# Nanobody substitutions against a glycan binding protein Y3-like domain

The site posed a problem of mixed chemistry: a face built largely of strands, where acidic, basic and polar side chains lay among aromatic rings and glycines. A binder had to cover it without leaving buried polar groups unpartnered. The target was the glycan binding protein Y3-like domain-containing protein from Pleosporineae, possibly a single domain of it, and the binder was a 124-residue nanobody.

Target: MRVYSLISIAHAVSMVQAGCYVASTGLYGQSMKGADAAADDFCDDGLAGYFTEGQTKYRCFQLPNNKVEFWVGWTGSGGLSLKIDDCKKRLKDEINECSFGGESAVADWYFRVDPNWGEC

Starting nanobody: QVQLVESGGGLVQAGGSLRLSCAASGRTSIIFAMGWFRQAPGKEREFVAAIRRNGGDTYYADSVKGRFTISRDNAKNTVYLQMNSLKPEDTAVYYCAARVTASKEVGASDFDYWGQGTQVTVSS

Backbone model:
């Protein structure tokens, strides 16, 4: 049941949908620390901040033989800003909890981090 | 719960074009991907196209690549299938589907919610 009068991101956690991708190509492996640091850099450089209704932002972190792709989306009503610290927390949770990448929705926010072979 | 409503089906001559729409309502915040499947009489339901919620990744069956384009209006929670250069073998009921389970791969078993379907008939 949704509660409108005092809704915060913490209350919206009961509406979380999340999952780790299962074993396939695209394991972080040695790249996990780099991906974690990239989340910091990307959130500091515009992956967080203001979103229009339905907007998705994308960043790609290039490594020698693989890449890590990042998505943040807002699908709620009107425009809303994502705090930098919340951006970092959500993306790092995806990286550190999901060895093959994953995606989640926290209320109307969407987060995906996905390691793959190849280039950006 | 998620409800999916297709529209835009109909009768069209071979070589023509048609645009299908699928509007999602209800708990749309849990949807990770939406897609289109089709089923011709006497055949199994087959994958046509899919698009991830964030609009970055699209997937197509080989039989429709270059002719069909899936797109998404994130603000409206609506996906579209633009079908060009239609052939009689594209005749089928087209179903919209939504996935709420995380996955790298696309397949019918990975989609959780389905629409009622819309008929597309391509005459020769």
């Amino acid at each position: 049941m949704r509660v409108y009068s005092l809704i915060s991101i913490a209350h919206a956690v009961s509406m979380v949908q999340a999952g780790c991708y299962v074993a396939s190509t695209g394991l972080y492996g040695q790249s996990m620390k780099g991906a974690d640091a990239a989340a910091d850099d990307f959130c500091d450089d515009g992956l967080a901040g203001y979103f229009t209704e339905g907007q998705t932002k994308y960043r790609c972190f290039q490594l020698p033989n693989n890449k890590v792709e990042f998505w943040v989306g807002w699908t709620g009503s009107g425009g809303l800003s994502l705090k930098i610290d919340d951006c970092k927390k959500r993306l790092k949770d995806e990286i550190n909890e999901c060895s093959f990448g994953g995606e989640s929705a926290v209320a109307d926010w969407y987060f995906r981090v996905d390691p793959n072979w190849g280039e950006c | 719960q998620v409800q999916l409503v297709e529209s835009g089906g109909g009768l069209v001559q071979a070589g023509g074009s048609l645009r299908l729409s699928c509007a999602a309502s209800g708990r749309t915040s849990i949807i990770f991907a939406m897609g289109w499947f089709r089923q011709a009489p006497g055949k199994e339901r087959e994958f046509v196209a899919a698009i991830r919620r964030n609009g970055g990744d699209t997937y197509y069956a080989d039989s429709v690549k270059g002719r069909f384009t899936i797109s998404r209006d994130n603000a409206k929670n609506t996906v579209y299938l633009q079908m060009n250069s239609l052939k009689p073998e594209d005749t089928a009921v087209y179903y919209c589907a939504a996935r709420v389970t995380a996955s790298k791969e696309v397949g019918a078993s990975d989609f959780d919610y389905w629409g009622q379907g819309t008929q597309v008939t391509v005459s020769s």

All structures and binding effects were computed, and none was tested experimentally. Numbering is sequential along each chain rather than by an antibody scheme. Each step modified the parent, the best design up to that point.

## Step 1: R53→L

In CDR2, R53 hydrogen-bonded to target T75 and lay against T75 and Y110. The leucine form was predicted to outperform the parent and was kept. L53 had no lasting contact, but hydrogen bonds appeared from binder S29 to target D108 and binder N54 to target T56, while binder D57 lost its salt bridge. The gain probably came from neighbors resettling.

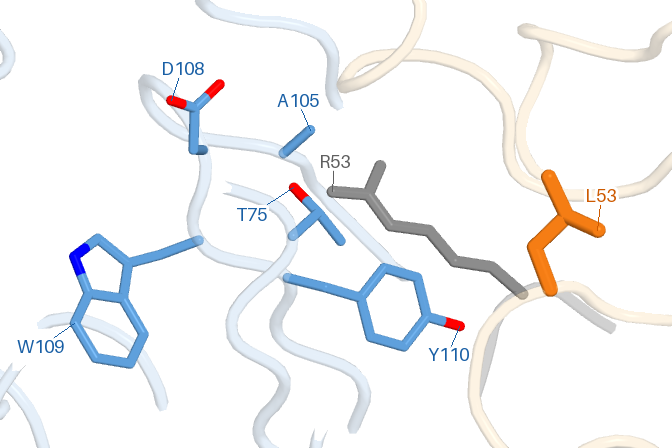
R53→L near target T75 and Y110, with the old side chain gray, the new one orange and target residues blue. These views use one predicted model apiece and draw its polar contacts as dashes; the description keeps to bonds found in a majority of the models.

## Step 2: V100→L

The backbone of V100, in CDR3, hydrogen-bonded to target Q17. With leucine, the modeled interface became far weaker, and valine stayed. No reliable pose emerged; perhaps valine's compact, branched shape helped position that backbone.

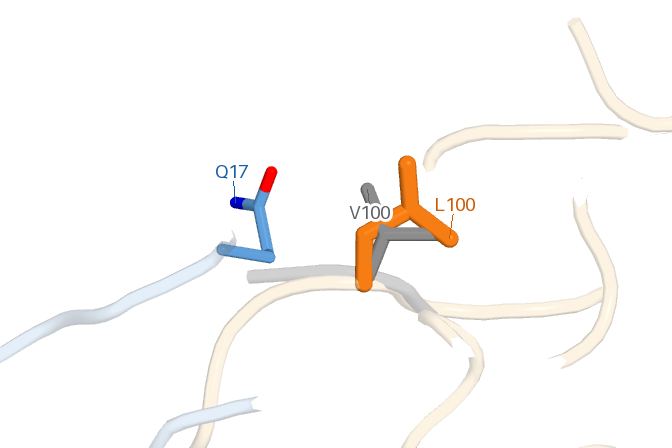
V100→L overlaid on the parent's pose, beside target Q17.

## Step 3: S29→A

S29, in CDR1, touched and hydrogen-bonded to target D108. Predicted binding moved upward with alanine, which was carried forward. A29 only grazed target Q17, but binder F32 gained contact with target A105. The serine's hydrogen bond was apparently dispensable, and removing it may have let the loop settle.

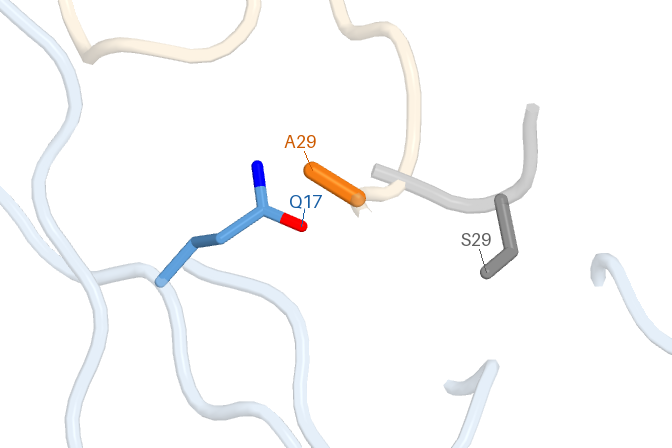
S29→A near target Q17, with the parent overlaid on the new pose.

## Step 4: R52→E, N54→D and D112→E

In CDR2, R52 formed a salt bridge with target E103 and lay against the like-charged target R112, while N54 contacted target T56 and Y110. CDR3's D112 had no steady partner. Computationally, the variant bound far less favorably than the parent and was dropped. It could not be placed reliably. New acids near target E103 may have been repelled, though no substitution was isolated.

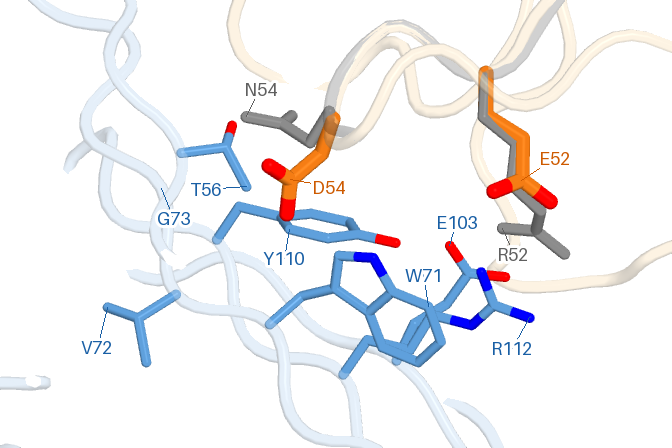
N54→D and R52→E overlaid on the parent's pose, near target T56, E103 and R112.

## Step 5: F32→Y

CDR1's F32 rested against target Q17, E103, S104, A105 and Y110. The tyrosine form performed worse than the parent in the prediction and was set aside. Y32 lost Q17 and A105, and binder R99 lost its salt bridge to target E103. The added hydroxyl probably nudged the ring from its seat.

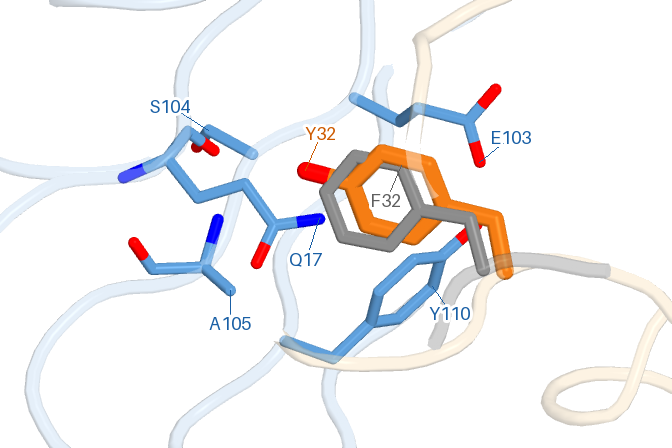
F32→Y among target Q17, E103, S104, A105 and Y110.

## Step 6: S103→I

CDR3's S103 made a backbone hydrogen bond to target E103. Under isoleucine, the interface was expected to weaken greatly, so the parent stood. No dependable pose was found. A branched hydrophobic side chain may have disfavored the backbone shape behind that bond.

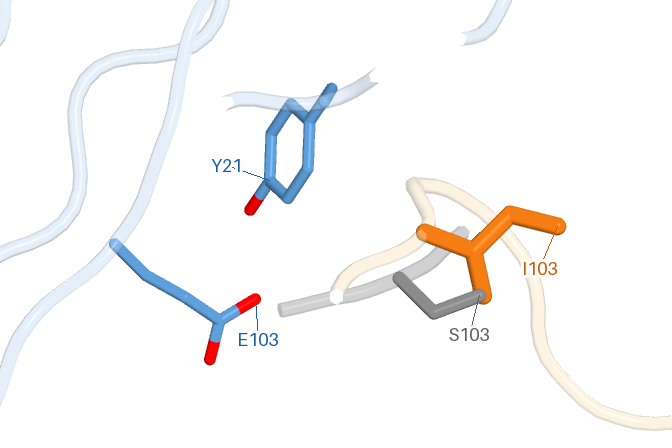
S103→I near target Y21 and E103.

## Step 7: V100→D, D112→E and Y113→F

Of these CDR3 residues, only V100 steadily engaged the target, through its backbone bond to Q17. Predicted binding fell sharply, and the set was discarded. The nanobody shifted, none of the new residues held a contact, and binder R99 lost its bridge to target E103. Replacing valine was a plausible cause, given step 2, but was not isolated here.

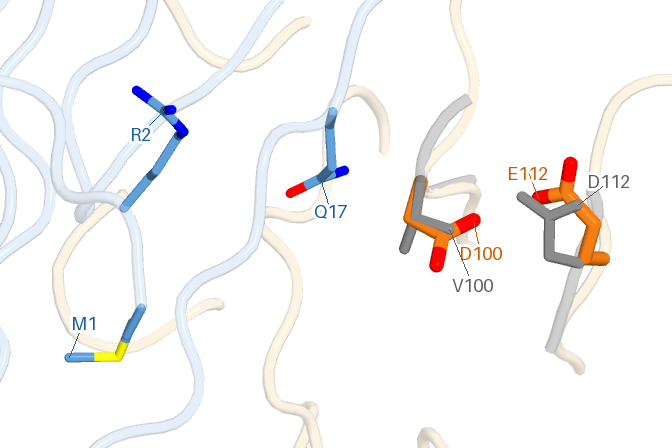
V100→D and D112→E, with target M1, R2 and Q17.

## Step 8: R52→E, G55→L and D112→T

Binder R52 paired with target E103, its CDR2 neighbor G55 brushed target T56 and W71, and binder D112 had no stable contact. In the model, this variant bound much less favorably than the parent and was rejected. It lacked a credible pose. Charge reversal, shared with step 4, or crowding by leucine could have been responsible.

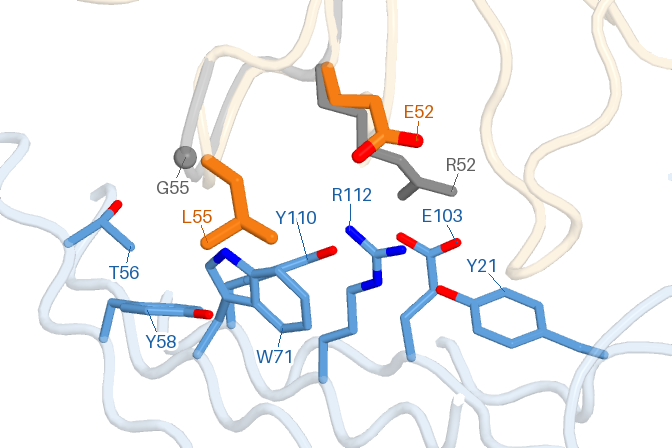
R52→E and G55→L overlaid on the parent's pose, near target T56, W71 and E103.

## Step 9: T101→Y

T101, in CDR3, had no persistent target contact. The tyrosine form was predicted to perform far worse than the parent and was not kept. Y101 found no partner either, but the pose moved and binder K104 lost contact with target T25. The large ring may have disturbed the loop's shape.

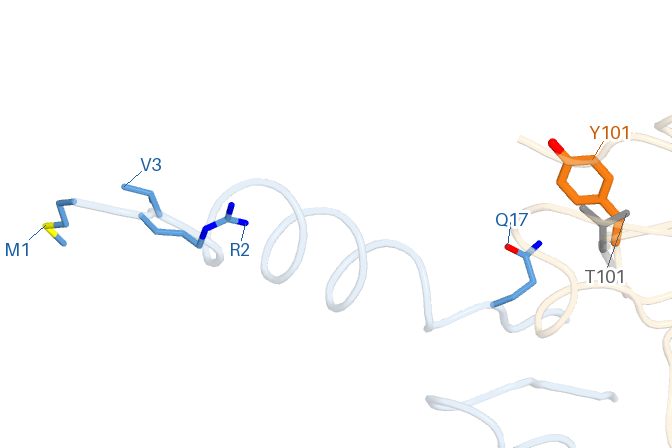
T101→Y with target M1, R2, V3 and Q17.

## Step 10: N54→H, S103→K and V106→L

Binder N54 hydrogen-bonded to target T56 and touched Y110. In CDR3, S103 bonded through its backbone to target E103, and V106 had no steady contact. With these substitutions the modeled interface became stronger, giving a new parent.

H54 kept the hydrogen bond and lay against target T56, G73 and Y110. K103 preserved the backbone bond, L106 remained unengaged, and framework N74 and A75 settled against target G54 and E53, respectively. Broader packing by the histidine ring may have helped, but the credit belonged to the group.

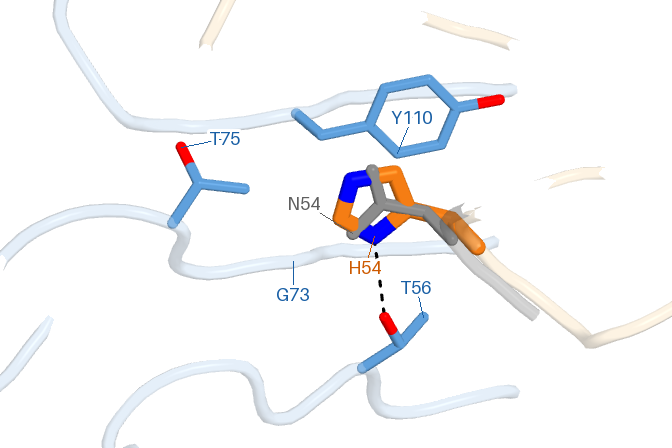
N54→H beside target T56, G73, T75 and Y110.

## Step 11: I30→W

CDR1's I30 leaned on target Q17. Predicted binding stayed about level with tryptophan, so isoleucine remained. W30 touched target S14 as well as Q17, but the extra surface apparently brought no net benefit.

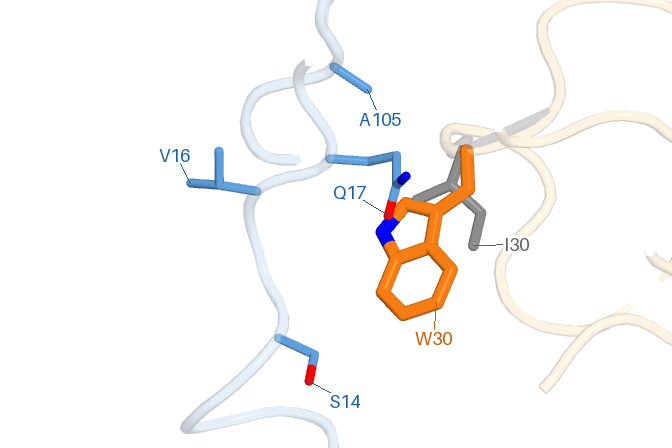
I30→W near target S14 and Q17.

## Step 12: R52→H

Binder R52 bridged to target E103 while lying close to target R112. Computationally, the histidine variant bound less favorably than the parent, which was retained. H52 hydrogen-bonded to target E103 and Y110 and still touched R112, but binder H54 lost contact with target G73. A shorter, mostly neutral side chain seemingly could not replace the salt bridge, even with the like-charge pairing relieved.

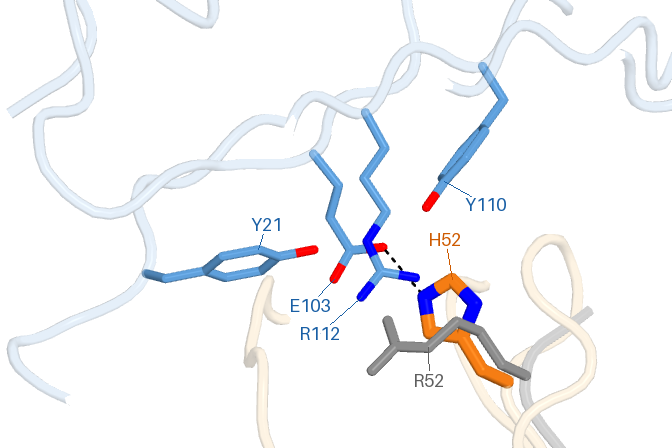
R52→H among target E103, Y110 and R112.

## Step 13: F32→I, R52→Y and K103→S

Binder F32 contacted target Q17, E103, S104 and Y110, while binder R52 and K103 held target E103 by salt bridge and backbone bond, respectively. The combined form fared far worse than the parent in the prediction and was dropped. In a shifted pose, I32 lost Q17, Y52 had no stable partner, and S103 kept the backbone bond. Losses at binder positions 32 and 52 were the likelier causes.

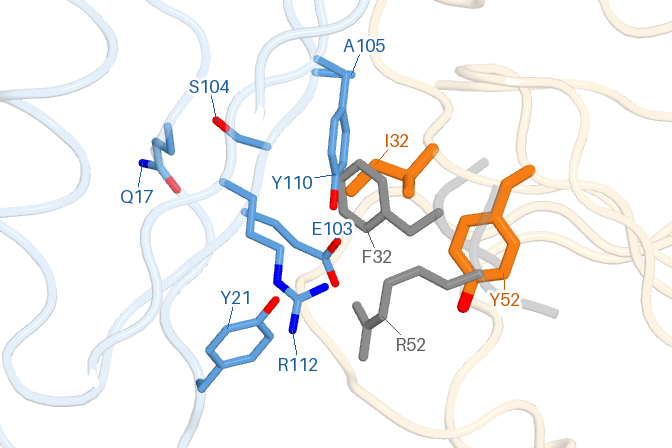
F32→I and R52→Y near target Q17, E103, Y110 and R112.

## Step 14: K104→W

CDR3's K104 lay against target Y21, formed a salt bridge with D114, and hydrogen-bonded to N116 and the P115 backbone. Under tryptophan, the predicted interface became much weaker, and lysine stayed. The pose changed, leaving W104 against target Y21 and T25. Aromatic packing apparently could not replace the ammonium group's polar network.

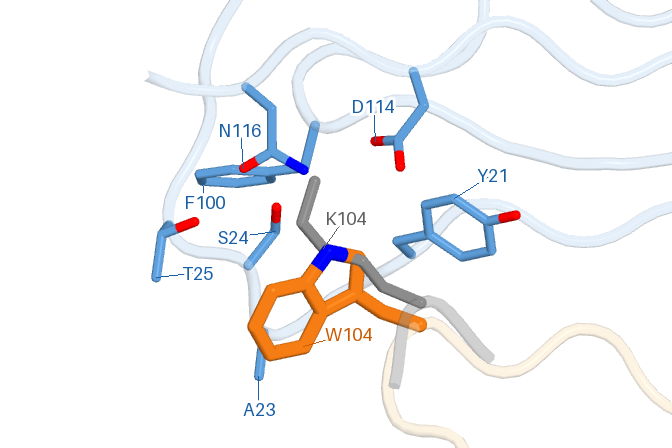
K104→W among target Y21, T25, D114 and N116.

## Step 15: A102→G

A102, in CDR3, nestled against target G19, Y21 and E103. Computed binding moved downward with glycine, which was not adopted. G102 only skimmed those residues, although binder I30 gained contacts. Removing the methyl group probably left a gap and loosened the loop.

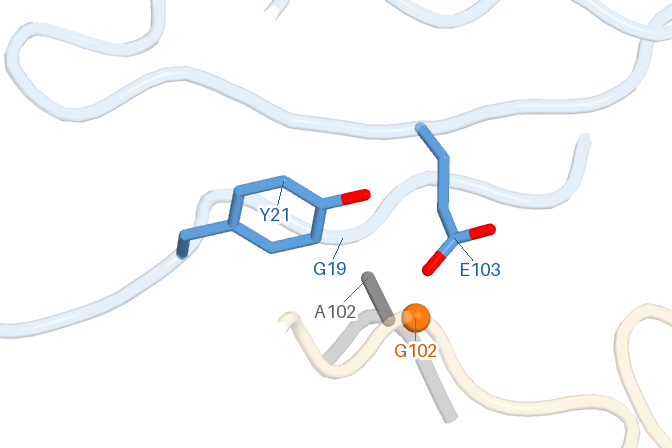
A102→G beside target G19, Y21 and E103.

## Step 16: A29→M, F32→I and D57→S

Binder A29 now touched target D108, and binder F32 covered target Q17, E103, S104 and Y110. CDR2's D57 had no steady partner. The variant was computed to bind less favorably than the parent and was discarded. M29 met target Q17, I32 retained only E103, and S57 stayed unengaged. Lost aromatic packing may have outweighed new contacts made by binder I30.

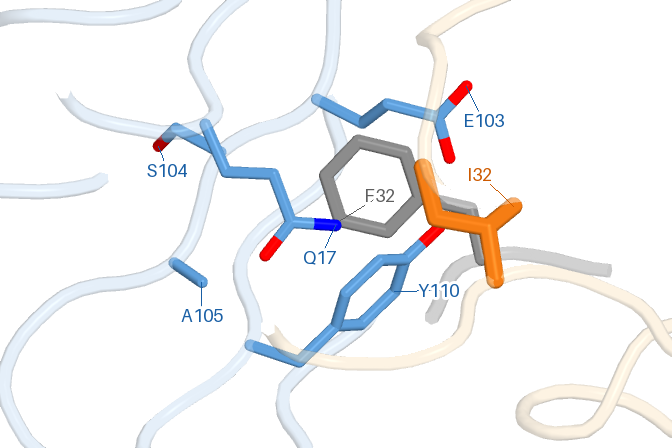
F32→I near target Q17, E103, S104 and Y110.

## Step 17: F32→I

Here the binder ring spanning target Q17, E103, S104 and Y110 was replaced alone. The isoleucine form was predicted to perform far worse than the parent and was rejected. I32 reached only E103, and binder I30 lost its packing against target Q17. The flat ring seemed to seat CDR1, and the accompanying substitutions in step 16 may have cushioned its loss.

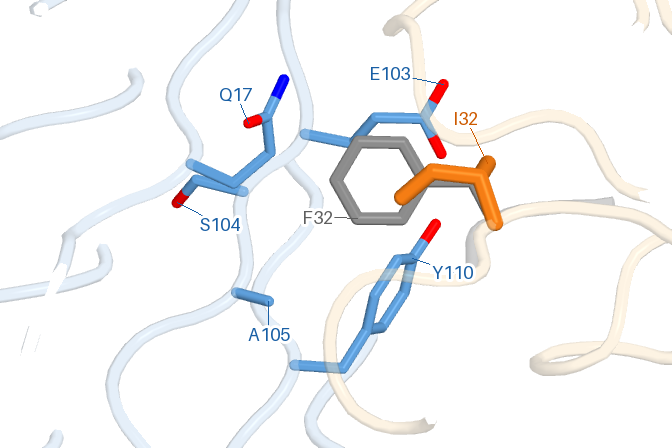
F32→I with target Q17, E103, S104, A105 and Y110.

## The design carrying S29→A, R53→L, N54→H, S103→K and V106→L

The best design came from step 10. Its predicted binding was far better than the starting nanobody's, and its interface was modeled with confidence.

Final nanobody: QVQLVESGGGLVQAGGSLRLSCAASGRTAIIFAMGWFRQAPGKEREFVAAIRLHGGDTYYADSVKGRFTISRDNAKNTVYLQMNSLKPEDTAVYYCAARVTAKKELGASDFDYWGQGTQVTVSS

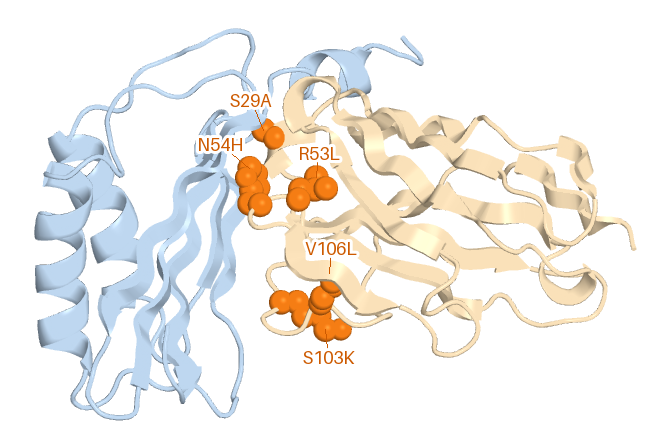
The final complex, with the target pale blue, the binder pale orange and side chains that differ from the start as orange spheres.

## What the target wanted

The predictions favored phenylalanine at binder position 32, spanning target Q17, E103, S104 and Y110; arginine at 52, paired with target E103; and lysine at 104, reaching target D114, P115 and N116. They also favored compact CDR3 residues at V100, T101 and A102, with backbone bonds from positions 100 and 103 to target Q17 and E103.

Elsewhere on the binder, alanine was preferred to serine at 29 and leucine to arginine at 53, while H54, K103 and L106 were supported only as a group. Position 30 accepted extra bulk without benefit. The models argued against isoleucine at 32 or 103, tyrosine at 32, larger residues at 100 or 101, glycine at 102, and giving up the positive charge at 52 or 104.